Swapping side chains on a nanobody against YmgB/AriR

An arginine stood out from a helix of the biofilm development protein YmgB/AriR, from Pseudomonadota, one turn from a glutamate. This charged pair, flanked by greasy patches, lay in the site covered by a designed nanobody. All structures here were computed, and every shift in binding was a prediction rather than a measurement.

Target: MSIHYLTDSETQNLEKVSIVLGRCVIDLLVRKKIVNTDNILSQIVAEMEKSSDSDEFQLYRTTLEFVGTLSK

Starting nanobody: QVQLVESGGGLVQAGGSLRLSCAASGRTFSSSSMGWFRQAQGKEREFVATILVNIGYPYYTNSVKGRFTISRDDATNTVYLQMNSLKPEDTAIYYCAAFILRLGPLGVPSDIEEYWGQGTQVTVSS

In silico complex, binder last:
């Protein structure tokens, strides 16, 4: 028997990454840019440049790696 | 269990060039994103450039676009940062980093492994 559910860490990571991705998509839409992988990654990089807080930087970096790992 | 060794730093005149190298040893090099970060004295470490897993082209911070080029040689497990048109504000310790994202059974991130080199000093004199 195999039961799969998210660990606390996986749940927290999904929530954090989802918030960042949502913000990036909204920003692209407001600026009338195409929502695609390249624009999302570029927006995450732009947010990493502006971060002044170690936790915020880590959040965007984790999101960058998540999208980069899952993209073709 | 990835070890990263940077080299190629030094002192250079403004307008000059340097090429940084980062030799990776350990587990699968092709399963990691690789990047360069830098830290100037009195400042927080900042992102410079990255080559992400499964992405065919690199990403850069705005201040280095057009001047710096990151590249990757899988045959030698080495990542390079070619730095051209160097400016005094590029002065920093440059760190190579490798990141491996671990996914759980449902495809959700469970952990991220970070490996950092010891850094190499780049000093750009005016």
């Amino acid at each position: 028997m195999s039961i799969h559910y998210l660990t606390d860490s996986e749940t927290q990571n999904l929530e954090k990454v989802s918030i960042v991705l949502g913000r990036c998509v909204i920003d692209l839409l407001v600026r009338k840019k195409i929502v695609n992988t390249d624009n999302i990654l570029s927006q995450i990089v732009a947010e990493m440049e502006k971060s002044s807080d170690s936790d915020e930087f880590q959040l965007y970096r984790t999101t960058l790696e998540f999208v980069g790992t899952l993209s073709k | 269990q990835v070890q990263l060794v940077e080299s190629g730093g030094g002192l250079v005149q403004a307008g000059g060039s340097l090429r940084l190298s980062c030799a990776a040893s350990g587990r699968t090099f092709s399963s990691s994103s690789m990047g360069w970060f830098r830290q100037a004295q009195g400042k927080e470490r900042e992102f410079v450039a990255t080559i992400l897993v499964n992405i065919g082209y690199p990403y850069y911070t705005n201040s280095v676009k057009g001047r710096f080029t990151i590249s990757r040689d899988d045959a030698t497990n080495t990542v390079y940062l070619q730095m051209n048109s160097l400016k005094p504000e590029d002065t920093a310790i440059y760190y190579c980093a490798a990141f491996i994202l671990r996914l759980g059974p449902l495809g959700v991130p469970s952990d991220i492994e970070e490996y950092w080199g010891q850094g190499t000093q780049v000093t750009v004199s005016s």

Residues were numbered sequentially along each chain, not by an antibody scheme. Each mutant was made from the best design so far and compared with it, and its swaps, always in the nanobody, were kept only if it came out ahead.

Mutant 1. The CDR3 swaps p.Phe99Tyr and p.Leu101Ile replaced a ring lying against target Arg61 and Glu65 and a leucine touching target Phe66 and Thr69. The modelled interface held level. Tyr99 kept the ring's partners and Ile101 met target Glu65 and Phe66, so similar shapes apparently did similar work.

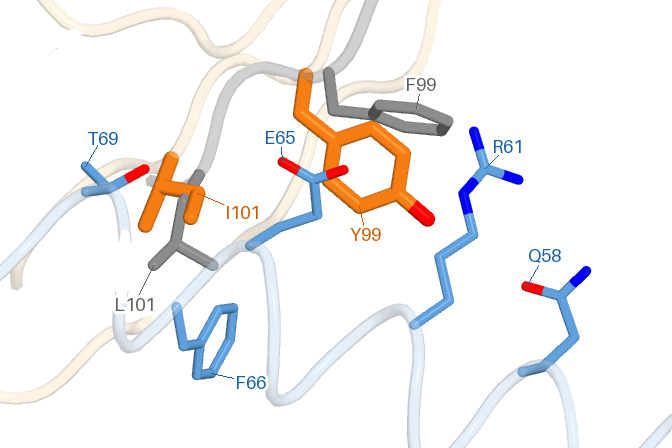
Swaps p.Phe99Tyr and p.Leu101Ile by target Arg61, Glu65 and Phe66, with old side chains gray, new ones orange and target residues blue. The close-ups each come from a single predicted structure, whose polar contacts are dashed; some don't hold up in repeat predictions, and the text doesn't count them.

Mutant 2. In CDR2, p.Tyr57Phe altered a residue with no lasting partner, while in CDR3 p.Val108Thr altered one touching target Leu6, Glu10 and Leu14. The modelled interface improved, making this the best design so far. Thr108 met target Met1 and Leu6, and nanobody Thr50 gained a hydrogen bond to target Arg61. The new Phe57 still lacked a steady partner, and neither swap could be credited alone.

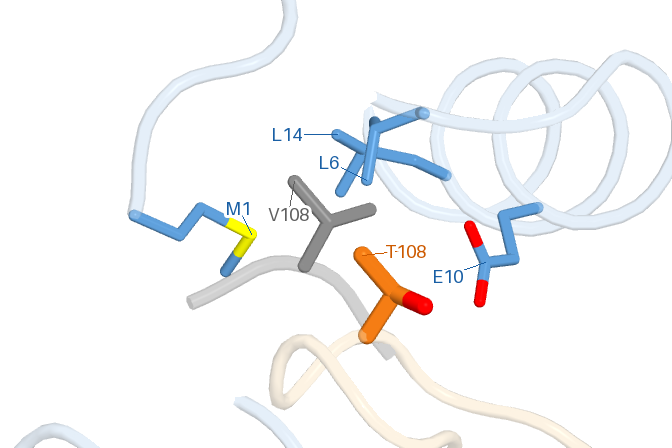
Swap p.Val108Thr among target Met1, Leu6, Glu10 and Leu14.

Mutant 3. Here p.Ile55Met changed a CDR2 contact with target Leu41, and p.Leu101Asn changed the leucine resting on target Glu65 and Phe66. The modelled interface deteriorated. The nanobody moved, Met55 reaching target Leu64 and Asn101 hydrogen-bonding to target Arg61 and Glu65. Those bonds perhaps failed to repay the nonpolar contacts lost, including those of framework Phe47 with target Val45 and Met48.

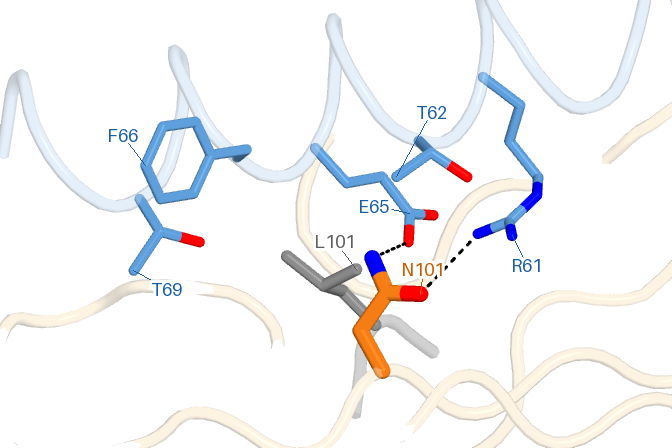
Swap p.Leu101Asn near target Arg61, Glu65 and Phe66.

Mutant 4. Nanobody Leu52 touched target Leu64, while CDR3 Pro109 lay against target Leu14, Val17 and Phe66 and bonded to Asn13 through its backbone. With p.Leu52Met and p.Pro109Phe, the modelled interface deteriorated sharply. No reliable binding arrangement emerged. A phenyl ring may have been too large for the proline's niche, though the methionine could also have contributed.

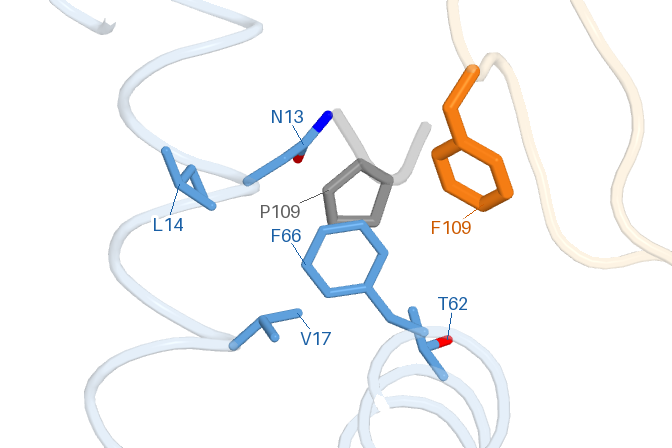
Swap p.Pro109Phe, overlaid on the earlier pose, by target Asn13, Leu14, Val17 and Phe66.

Mutant 5. Late in CDR3, p.Ile112Ser replaced a contact with target Arg61, and p.Glu114His replaced a hydrogen-bond partner of target Gln58. A large deterioration of the modelled interface followed, leaving the nanobody's placement uncertain. Losing both nonpolar bulk and a negative charge near the arginine was a plausible cause.

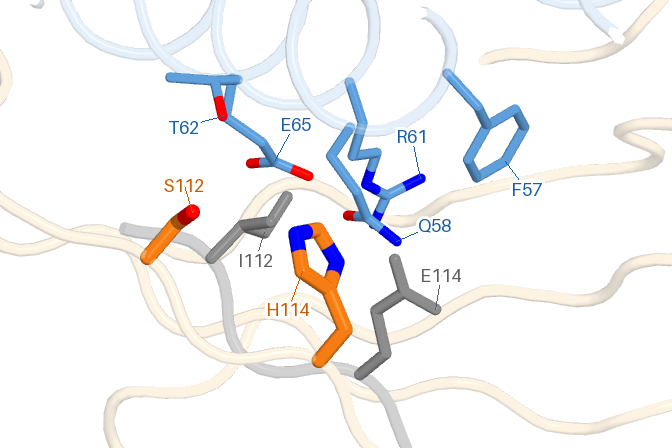
Swaps p.Ile112Ser and p.Glu114His near target Gln58 and Arg61.

Mutant 6. The pair p.Leu103Thr and p.Glu114Asp shortened CDR3 side chains that met target Phe66 and Gln58, respectively. The modelled interface deteriorated badly and the nanobody settled differently. Asp114 kept the hydrogen bond and added a salt bridge to target Arg61, but Thr103 held no partner. The new bridge seemingly could not offset the lost cover on target Phe66 and the repositioning.

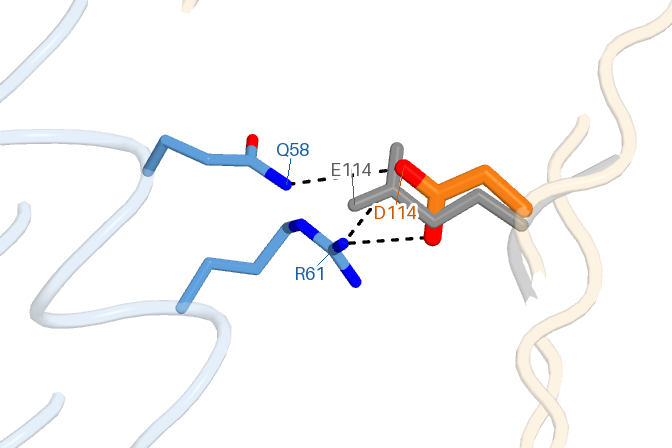
Swap p.Glu114Asp by target Gln58 and Arg61, with the old binder overlaid on the new pose.

Mutant 7. With p.Leu101Glu came p.Gly107Met, at a CDR3 glycine that only grazed target Met1 and Phe66; the leucine had rested on target Glu65 and Phe66. The modelled interface deteriorated steeply. Glu101 formed a salt bridge with target Arg61 but also approached target Glu65, probably inviting repulsion. Met107 made only glancing contacts, and nanobody Leu103 left target Phe66.

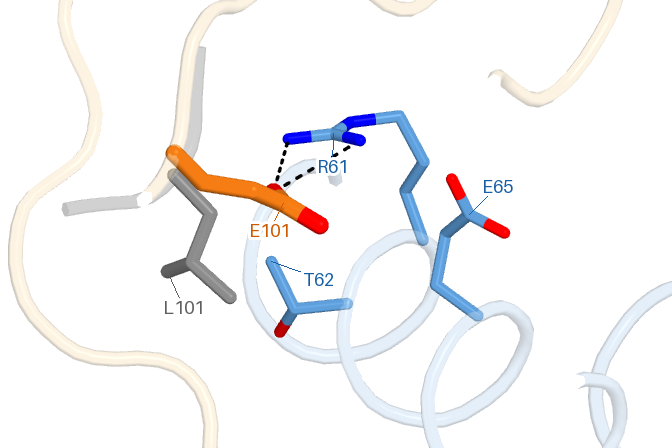
Swap p.Leu101Glu near target Arg61 and Glu65, with the old binder overlaid on the new pose.

Mutant 8. In CDR3, p.Leu106Gly removed a side chain touching target Leu6, and p.Pro109Ile replaced the proline beside target Leu14, Val17 and Phe66. The modelled interface deteriorated so far that no dependable complex was found. Adding a glycine while removing a proline may have left the loop too flexible.

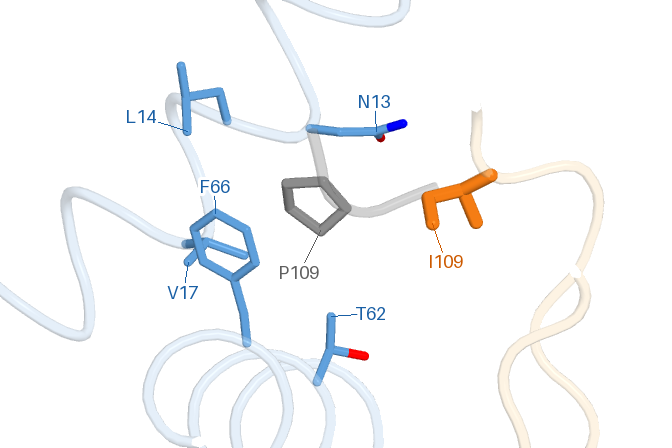
Swap p.Pro109Ile, overlaid on the earlier pose, by target Leu14, Val17 and Phe66.

Mutant 9. Next, p.Gly107Ser altered the glycine skimming target Met1 and Phe66, and p.Ile112Pro altered the isoleucine against target Arg61. Deterioration of the modelled interface was severe, with no trustworthy placement. Both swaps restricted backbone angles, so either might have distorted CDR3.

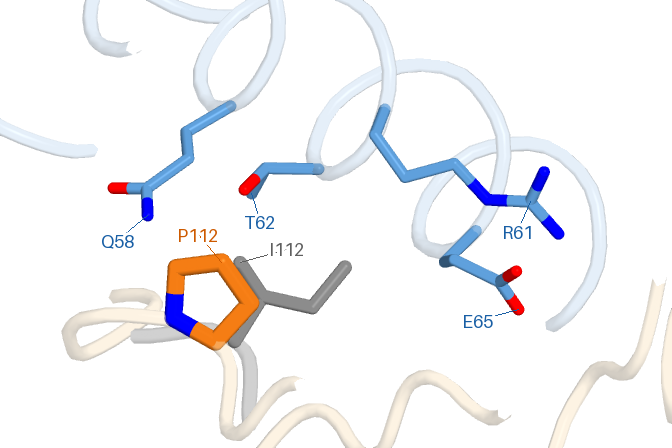
Swap p.Ile112Pro, overlaid on the earlier pose, near target Arg61 and Glu65.

Mutant 10. CDR1 Ser33 hydrogen-bonded to target Glu65, and CDR3 Thr108 touched target Met1 and Leu6. After p.Ser33Arg and p.Thr108Asn, the modelled interface deteriorated greatly and no convincing complex remained. Although arginine complements glutamate in charge, it may not have fitted a serine's space; the asparagine's share was unknown.

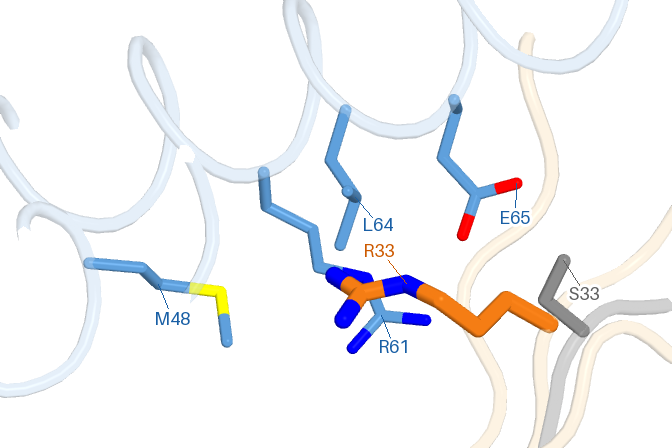
Swap p.Ser33Arg, overlaid on the earlier pose, near target Arg61 and Glu65.

Mutant 11. The swaps p.Ile55Leu and p.Leu101Val reshaped side chains touching target Leu41 and target Glu65 and Phe66, respectively. The modelled interface deteriorated markedly. Leu55 met target Ser71 instead, Val101 kept the old partners and added target Thr69, and nanobody Thr50 lost its bond to target Arg61. These contacts did not readily explain so large a loss.

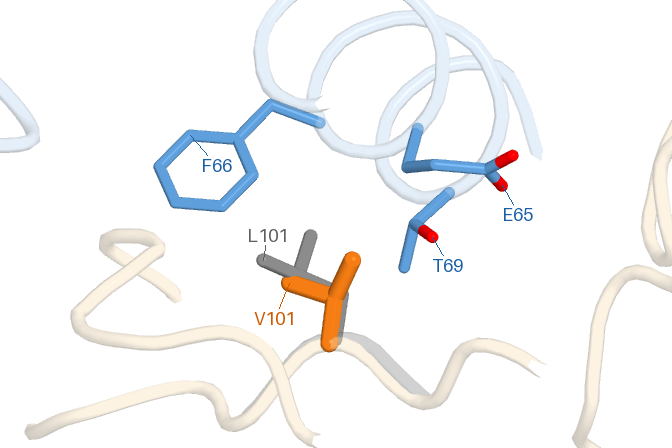
Swap p.Leu101Val by target Glu65, Phe66 and Thr69, with the old binder overlaid on the new pose.

Mutant 12. A lone swap, p.Phe99Arg, replaced the CDR3 ring then lying against target Phe57 and Arg61. The modelled interface improved, and this became the best design so far. Arg99 formed a salt bridge with target Glu65 and hydrogen bonds to target Gln58 and Thr62, while lying along target Arg61. That polar network apparently outweighed both the neighbouring positive charge and several contacts lost by framework Phe47.

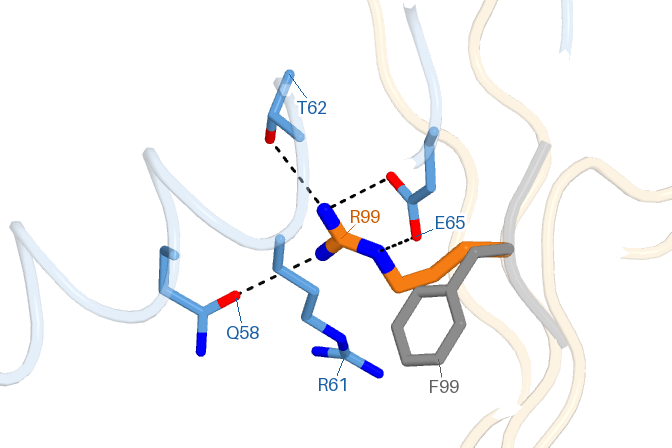
Swap p.Phe99Arg among target Gln58, Arg61, Thr62 and Glu65, with the old binder overlaid on the new pose.

Mutant 13. By now nanobody Phe57 rested on target Leu41 and Val45, and Thr108 on target Leu14. Under p.Phe57Gln and p.Thr108Ser, the modelled interface deteriorated heavily. Ser108 still reached target Leu14, plus Leu6, whereas Gln57 found no stable partner. A polar amide was probably a poor substitute for a ring on that greasy patch.

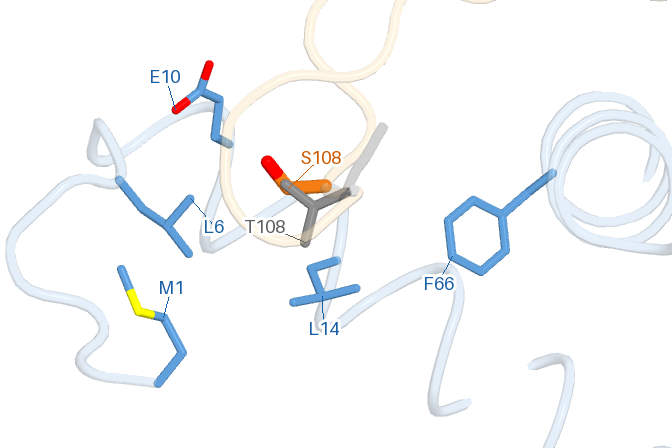
Swap p.Thr108Ser near target Leu6 and Leu14.

Mutant 14. In CDR2, p.Leu52Gln changed a contact with target Leu64 and Glu65, and p.Phe57Glu changed the ring on target Leu41 and Val45. The modelled interface deteriorated drastically, and the nanobody could not be placed with confidence. Putting polar and charged groups against largely nonpolar surface likely cost too much in shed water.

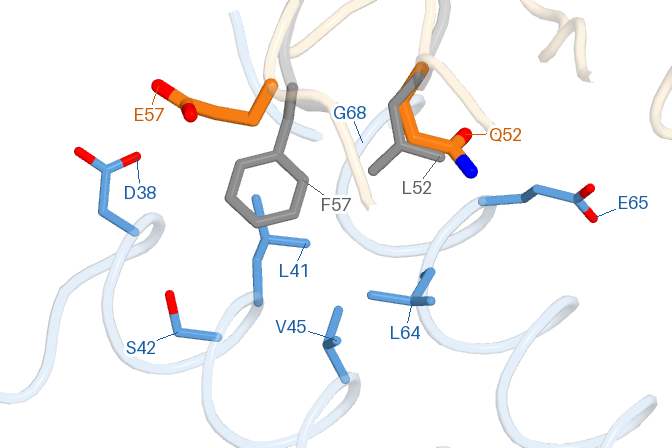
Swaps p.Leu52Gln and p.Phe57Glu, overlaid on the earlier pose, near target Leu41, Val45 and Leu64.

Mutant 15. On its own, p.Pro109Val replaced the proline touching target Asn13 and Phe66. The modelled interface was essentially unchanged, so proline stayed. Val109 met target Phe66 and made a backbone hydrogen bond to target Asn13. The proline ring thus seemed dispensable, given a compact nonpolar substitute.

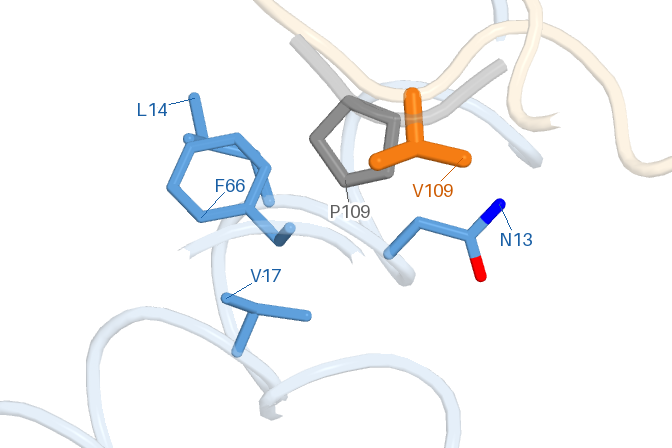
Swap p.Pro109Val by target Asn13 and Phe66.

Mutant 16. Tyrosines entered CDR3 through p.Arg99Tyr and p.Leu101Tyr, replacing the arginine linked to target Gln58, Thr62 and Glu65 and the leucine on target Glu65 and Phe66. The modelled interface deteriorated sharply, leaving no credible arrangement. Tyr99 had been tolerated in place of phenylalanine, but here it cost a salt bridge, and Tyr101 may have added crowding.

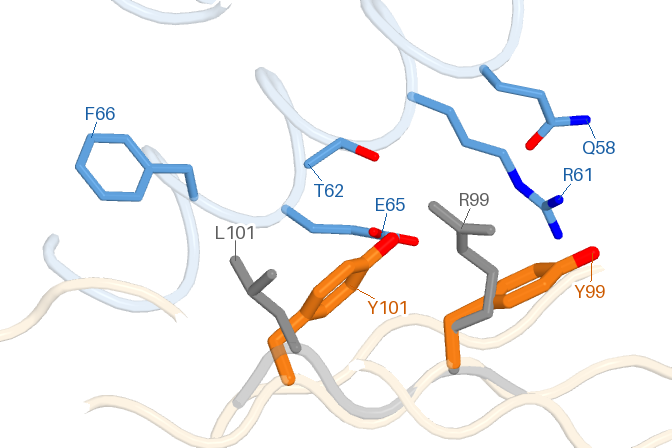
Swaps p.Arg99Tyr and p.Leu101Tyr, overlaid on the earlier pose, near target Arg61, Glu65 and Phe66.

Mutant 17. The same arginine, bridged to target Glu65, underwent p.Arg99Met, while p.Leu106Gly removed a side chain now only brushing target Leu6. Again the modelled interface deteriorated greatly. Met99 lay against target Arg61 and Glu65 without any polar bonds, and Gly106 held no contact. Length without charge seemed insufficient, although the glycine might also have loosened the loop.

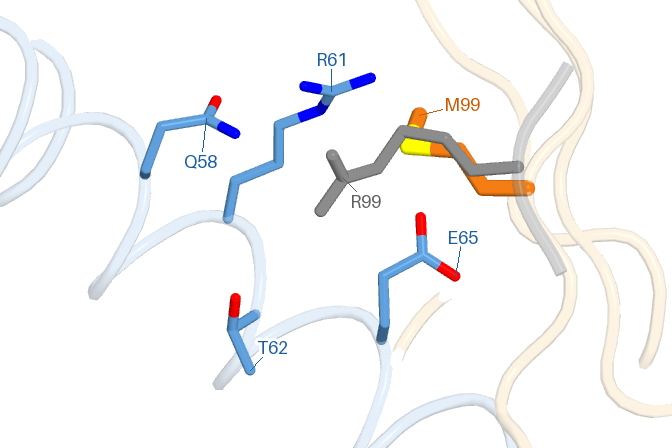
Swap p.Arg99Met among target Gln58, Arg61, Thr62 and Glu65.

Mutant 18. In CDR1, p.Ser32Asp changed a serine resting against target Glu65. The modelled interface neither improved nor deteriorated appreciably, and serine was retained. Asp32 and nanobody Asn54 both hydrogen-bonded to target Thr69, perhaps gaining little over bonds to water.

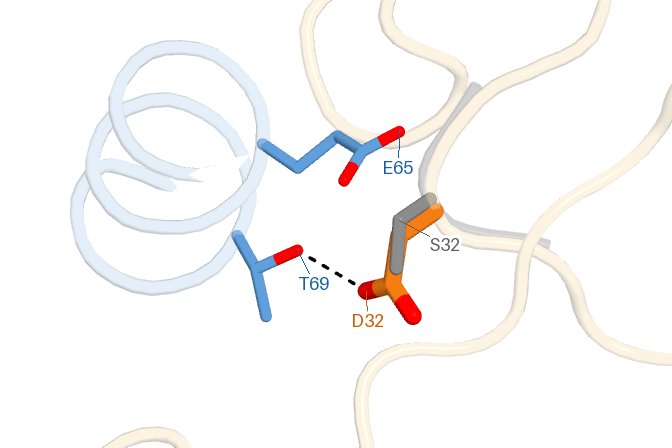
Swap p.Ser32Asp near target Glu65 and Thr69.

Mutant 19. In CDR3, p.Thr108Val restored the original residue where threonine touched target Leu14, and p.Ile112Val trimmed a side chain against target Thr62. The modelled interface improved, and both swaps were kept. Val108 met target Leu6, Glu10 and Leu14, nanobody Leu106 gained target Tyr5, and Val112 only grazed target Thr62. Fuller nonpolar cover may have helped, but the swaps were not separated, and threonine too had arrived in an improved mutant.

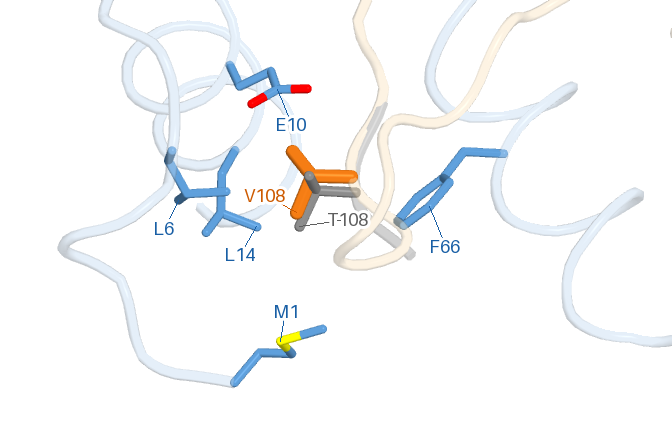
Swap p.Thr108Val among target Leu6, Glu10 and Leu14.

Mutant 19 was the best design overall. It differed from the start by p.Tyr57Phe, p.Phe99Arg and p.Ile112Val, and its confidently modelled interface was predicted to be far better.

Final nanobody: QVQLVESGGGLVQAGGSLRLSCAASGRTFSSSSMGWFRQAQGKEREFVATILVNIGFPYYTNSVKGRFTISRDDATNTVYLQMNSLKPEDTAIYYCAARILRLGPLGVPSDVEEYWGQGTQVTVSS

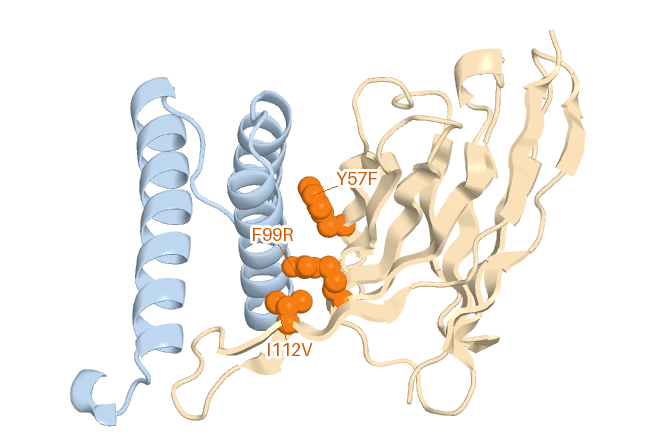
The whole final complex, with the target pale blue, the nanobody pale orange and side chains differing from the start as orange spheres.

The predictions favored a polar centre with nonpolar flanks. At the centre, nanobody Arg99, the only swap to help in isolation, engaged target Glu65, Gln58 and Thr62. Nanobody Ser33 also bonded to target Glu65, and nanobody Glu114 paired with target Arg61. On one flank, nanobody Phe57, Tyr59 and Leu52 covered target Leu41, Val45, Met48 and Leu64. On the other, nanobody Leu101, Leu103 and a compact proline or valine at 109 surrounded target Phe66, while nanobody Leu106 and Val108 covered the target's N-terminal stretch.

The predictions disfavored polar replacements at nanobody positions 52, 57, 101 and 103, added bulk at 33 and 109, glycine at 106, serine or proline at 112, and loss of Arg99. Those warnings came from paired swaps, so individual blame remained uncertain. New salt bridges to target Arg61 did not rescue mutants that gave up nonpolar contact with target Phe66.